# Nanobody edits against an EfeO-type cupredoxin-like domain

The target is an EfeO-type cupredoxin-like domain-containing protein from an Actinomycetota bacterium.

Target sequence: MFFVATRATLNISSTAFDKSRIVIARNGVLTIRNADRKPYVLTIGATPLTVRAKSSASLRLPQKGTFSIVCAKWPSLVATVVVK

Starting nanobody, numbered sequentially rather than by an antibody scheme: QVQLQESGGGLVQSGGSLRLSCAASRNISGFYFMGWYRQAPGNQRELVASITSSGSTSYVDSVKGRFTISRDIAENTVYLQMNSLNPEDTAVYYCKGIIIRNGEVVKYWGKGTQVTVSS

Computed backbone of the complex, before any changes:
Amino acid sequence: MFFVATRATLNISSTAFDKSRIVIARNGVLTIRNADRKPYVLTIGATPLTVRAKSSASLRLPQKGTFSIVCAKWPSLVATVVVK
Amino acid sequence: QVQLQESGGGLVQSGGSLRLSCAASRNISGFYFMGWYRQAPGNQRELVASITSSGSTSYVDSVKGRFTISRDIAENTVYLQMNSLNPEDTAVYYCKGIIIRNGEVVKYWGKGTQVTVSS
């Protein structure tokens, strides 16, 4: 448990994440990198995060738990983050 | 676990119609996402149409106005009505389902059904 990463990255290409599941420490920083030419508005648990085209965005995850990462406009763009 | 089985593929002339079915082995009202993908030879698999648990639908631009995704919860089946077909629609069509349980994402694929559109 004490060796869980405090930073983690998910990459988007072709309207899909490179991983379906990622693990991060409580208060860790999750970075979403968007290689696509369109922006995405994601919801991570209950928190929105906008990732512009060809850009990145980050979010600190303060609560332990298992949270979905979803995109209402592109529901195929979906993953799980586990905060330990 | 969940089994998805596609049917309804076949050979059709340009301008024709086909209706694909994706039968699920469990209640489809619990799916976060169900969608149709297609893969032509030499291409990557691409999303064609999707429907969410709330009934919201989405389509890629190349099929808008010609294809309609729908579902019948009582039959545990998702449909793709394909009208005004052209040879560029020729592909293997796959059904995909996604369930989210306690934040965990679980994905299921069918085995595919061939659609061939002749000129």

All structures and outcomes described here are model predictions, and none is an experimental measurement.

## The CDR1 periphery

I28V is likely to benefit binding relative to the starting nanobody. The edit shortens a CDR1 side chain by one carbon. The starting design cannot be placed reliably on the target, and V28 makes no consistent contact with it, so contacts do not explain the gain. This design becomes the parent, on which further edits are built.

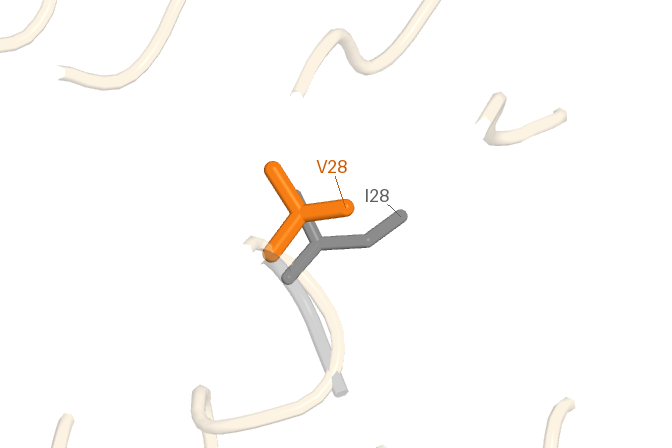
I28V has no target residue close enough to draw; close-ups show old side chains in gray, new ones in orange and target residues in blue. Only one of the repeated predictions is pictured each time, with dashes for its possible hydrogen bonds; the text goes by what most predictions agree on, which may be fewer bonds.

## The target's strands and the P75 loop

With G103N adopted, the binder is predicted to hold the target far more loosely. In the parent, G103 of CDR3 forms a backbone-to-backbone hydrogen bond with S68, in a target strand. The variant has no dependable binding position. Glycine probably allows a close approach or a backbone shape that a side chain disturbs, and it is retained.

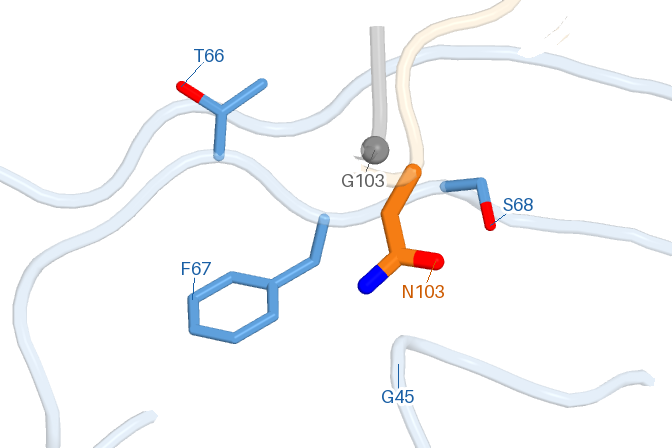
G103N, laid onto the parent's pose, with target G45, T66, F67 and S68.

Relative to the parent, E104S weakens the predicted association. The CDR3 glutamate forms a salt bridge with target R21 and rests against target T66, whereas the variant's placement is uncertain. Serine is uncharged and much shorter, so it probably replaces neither interaction. E104 stays.

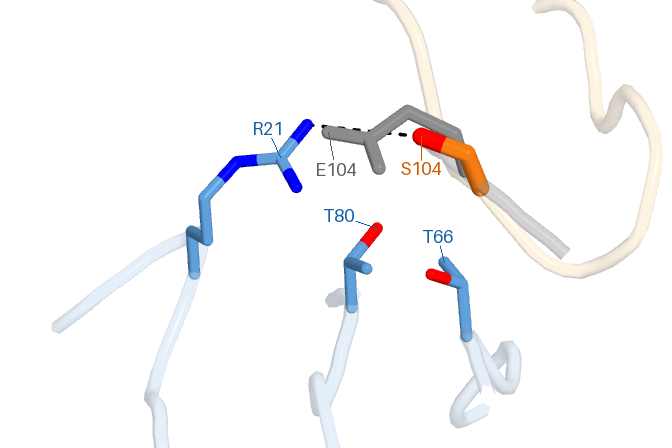
E104S with target R21, T66 and T80.

The computed effect of T52I is a large drop in affinity. T52, in CDR2, lies against P75 in a target loop. Isoleucine might seem a suitable nonpolar partner for the proline ring, yet the variant finds no reliable fit. The contacts offer no clear reason, and the parent is unchanged.

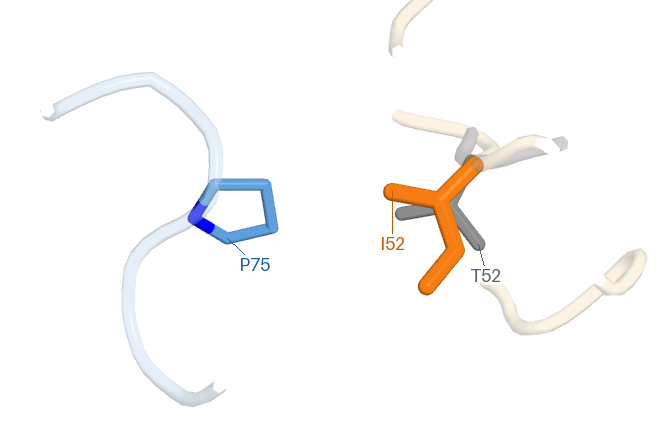
T52I with target P75.

V105L is likely to be highly detrimental to binding compared with the parent. V105 of CDR3 nestles against target S68, V78 and A79, while its backbone hydrogen-bonds to target T80. With leucine, the model no longer settles on a complex. Valine is compact and favors extended backbones, which probably suits this site better than a longer side chain. It is kept.

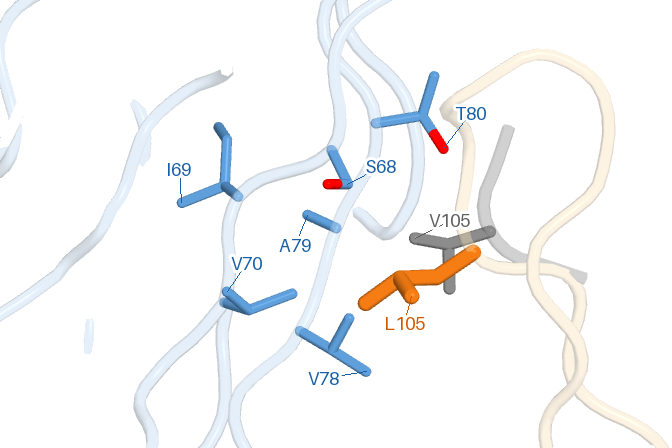
V105L, laid onto the parent's pose, with target S68, I69, V70, V78, A79 and T80.

Once N102S is introduced, the binder is expected to bind much less tightly. N102 of CDR3 only grazes target T66, yet the serine variant lacks a well-defined position on the target. So faint a contact hardly explains the loss, which may instead involve the loop's own shape. The edit is dropped.

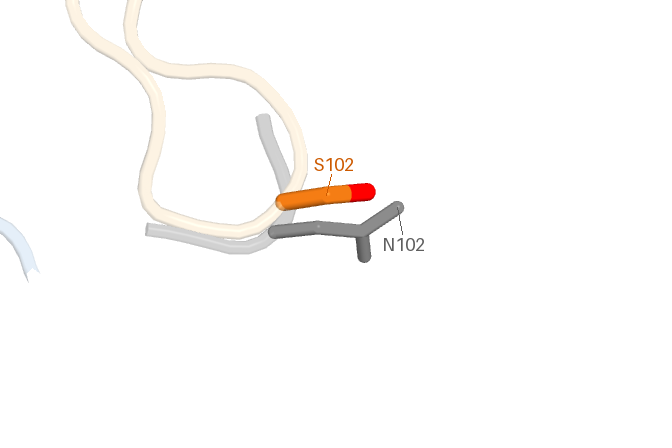
N102S, with no target residue near enough to be drawn.

Against the parent, G103V greatly weakens the modelled association. The glycine's backbone bond to target S68 gives way to an uncertain complex. Valine is branched next to the backbone, restricting its angles and adding bulk. Since polar and nonpolar replacements both fare badly, the difficulty is probably having a side chain here at all. G103 remains.

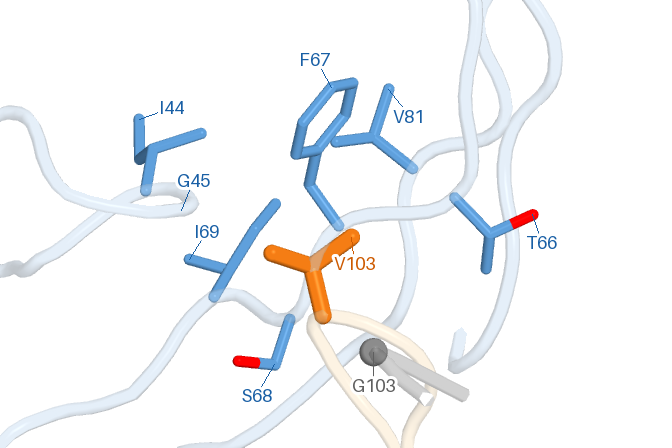
G103V, laid onto the parent's pose, with target I44, G45, T66, F67, S68, I69 and V81.

Y32N+R101S sharply lowers predicted affinity. In the parent, Y32 of CDR1 covers target V70 and P75, while R101 of CDR3 has no lasting contact. The double variant cannot be positioned with confidence. Removing an aromatic ring from a nonpolar patch is a plausible cause, but this design does not separate the two edits. Neither is carried forward from it.

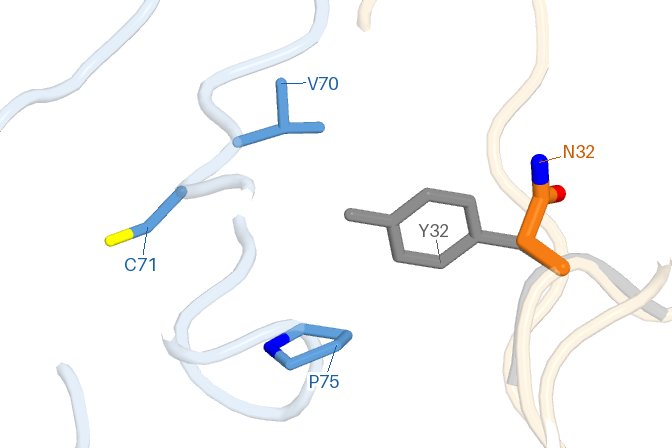
Y32N from the paired design, laid onto the parent's pose, with target V70, C71 and P75.

G103H+E104L is likely to be far less favorable for binding than the parent. It alters both the glycine bonded to target S68 and the glutamate that meets target R21 and T66, and no reliable complex results. Histidine adds bulk and leucine cannot form a salt bridge, so either could contribute. Both are discarded.

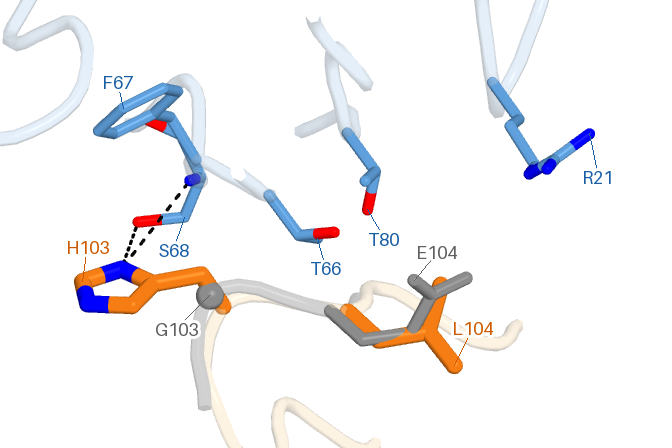
G103H+E104L with target R21, T66, F67, S68 and T80.

## The target's K73–V78 loop

With S58K in place, the binder is predicted to bind more tightly. S58 of CDR2 has no persistent contact, whereas the longer lysine just reaches target K73 and W74. Meanwhile, binder K107 loses a hydrogen bond to the backbone of target V78. The added reach may help, although such light contacts explain the gain only partly. This design is the new parent.

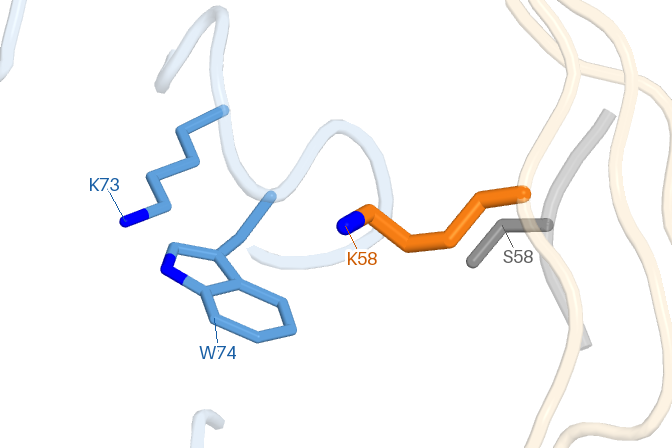
S58K with target K73 and W74.

Relative to this K58 parent, T52I weakens the computed association. This time the complex stays defined, and isoleucine sits against target P75 just as threonine does. The extra nonpolar surface gains no new partner, and the contacts leave the decline unexplained. The edit is not adopted on its own.

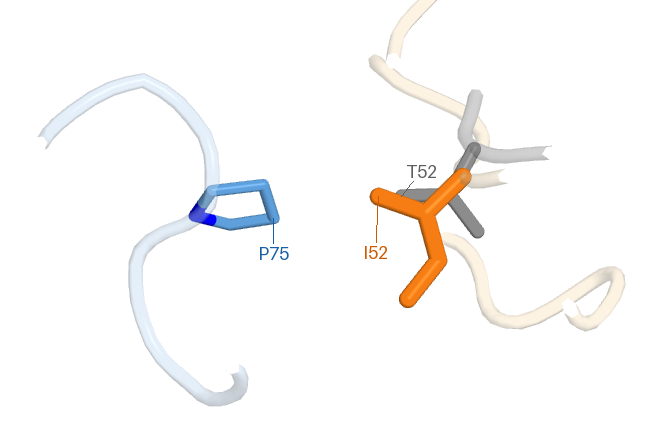
T52I, in the K58 background, with target P75.

T52I+K107Q raises the expected affinity. Binder position 52 still meets target P75. In CDR3, K107 only brushes target S20 and V78, whereas Q107 settles against V78; binder I100 also loses its contact with target S68. Because T52I alone is unfavorable in the same parent, the gain points to K107Q, either by itself or in cooperation with I52. An uncharged side chain may lie more easily beside the nonpolar valine. Both edits pass into the parent.

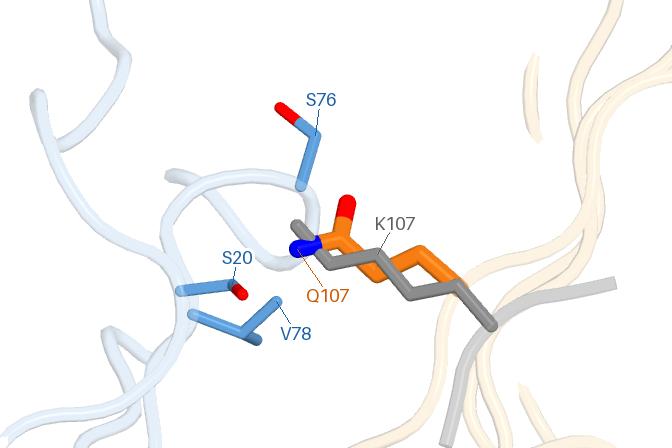
K107Q from the paired design, with target S20, S76 and V78.

## The CDR3 loop

N102G is likely to be about neutral for binding relative to the parent. Glycine skims target T66 much as asparagine does, and binder I100 regains its contact with target S68. Asparagine and glycine both adopt turn conformations that are less comfortable for serine, which could explain the contrast with N102S. The parent keeps N102.

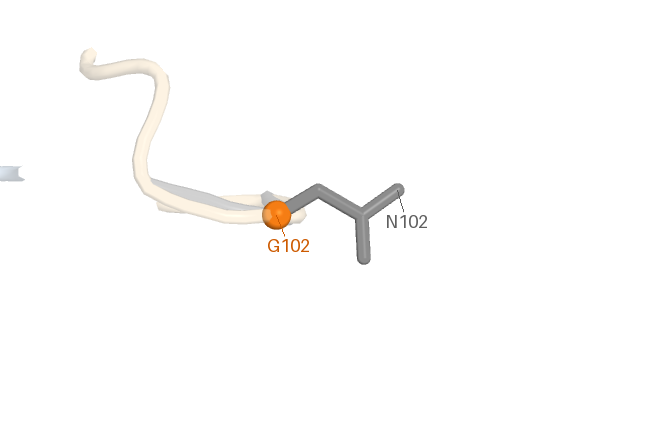
N102G, with no target residue close enough to show.

Once V105F is adopted, the binder is modelled as binding far more loosely. Phenylalanine keeps the contacts with target V78 and A79 and the backbone bond to T80, but trades target S68 for V70. Binder Y32, R45 and K58 gain contacts with target V78, S14 and W74, respectively. However, binder G103 loses its backbone bond to target S68, and binder E104 leaves target T66. The ring seems to push CDR3 off that strand, and the new contacts do not compensate. Valine is retained.

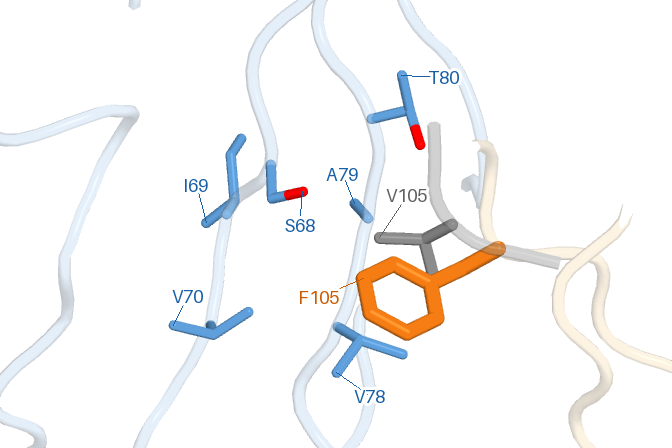
V105F with target S68, I69, V70, V78, A79 and T80.

Compared with the parent, R101S+V106S strengthens the predicted association. Neither CDR3 position touches the target consistently, before or after, so any benefit is presumably indirect, perhaps through loop shape or reduced positive charge. Neither edit can be credited alone. Still, the tolerance of S101 here casts more suspicion on Y32N in the earlier pair. Both serines are carried forward.

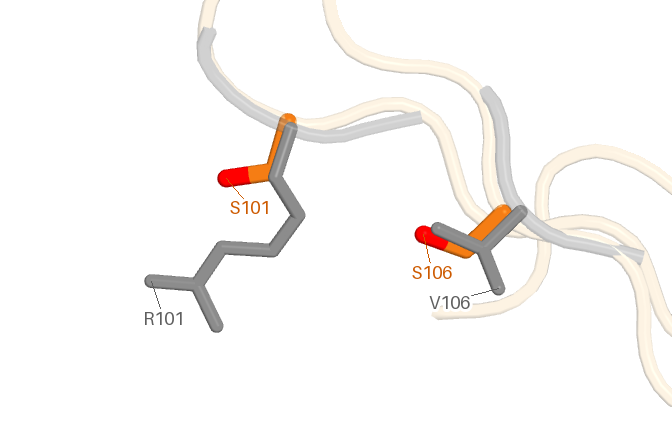
R101S+V106S, with no target residue within drawing range.

The modelled effect of K96Q+V105Q is a steep fall in affinity. In the parent, K96 of CDR3 lightly touches target S76, while V105 lies against target S68, V78 and A79 and bonds to T80 through its backbone. The variant has no trustworthy placement. A longer, polar residue at 105 would plausibly fit poorly, in line with the other enlargements there, but K96Q may also contribute. The parent stands.

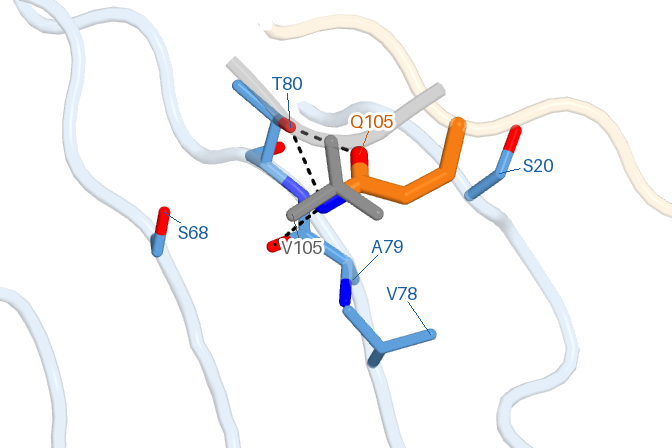
V105Q from the paired design, with target S20, S68, V78, A79 and T80.

## The whole interface

The best design carries I28V+T52I+S58K+R101S+V106S+K107Q. It is predicted to bind far better than the starting nanobody, with a confidently modelled interface.

Final sequence: QVQLQESGGGLVQSGGSLRLSCAASRNVSGFYFMGWYRQAPGNQRELVASIISSGSTKYVDSVKGRFTISRDIAENTVYLQMNSLNPEDTAVYYCKGIIISNGEVSQYWGKGTQVTVSS

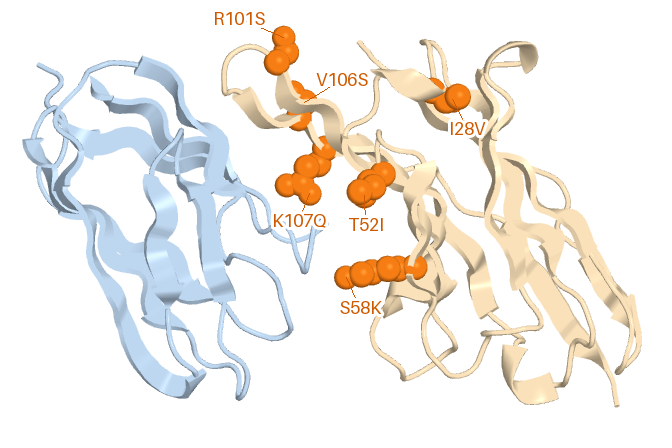
The final complex, with the target in pale blue, the binder in pale orange and side chains that differ from the start as orange spheres.

The predictions favor a binder whose CDR3 hydrogen-bonds through its backbone to target S68 and T80. This calls for glycine at binder position 103, a glutamate at 104 to pair with target R21 and lie against T66 and T80, and a compact valine at 105. Position 102 accepts turn-friendly asparagine or glycine.

Along the target's loop, the favored design places aromatic Y32 against target V70 and P75, and F33 against P75 and S76. Binder I98 and an uncharged Q107 meet target V78, and the long K58 now hydrogen-bonds to the backbone of target K73. Binder I52 rests on P75, but is supported only in combination with Q107. The contributions of F33 and I98 are untested.

The predictions disfavor adding a side chain at 103, removing the charge at 104, enlarging 105, placing serine at 102 and, less certainly, losing the ring at 32. Extra contacts elsewhere do not appear to make up for breaking the backbone pairing with target S68.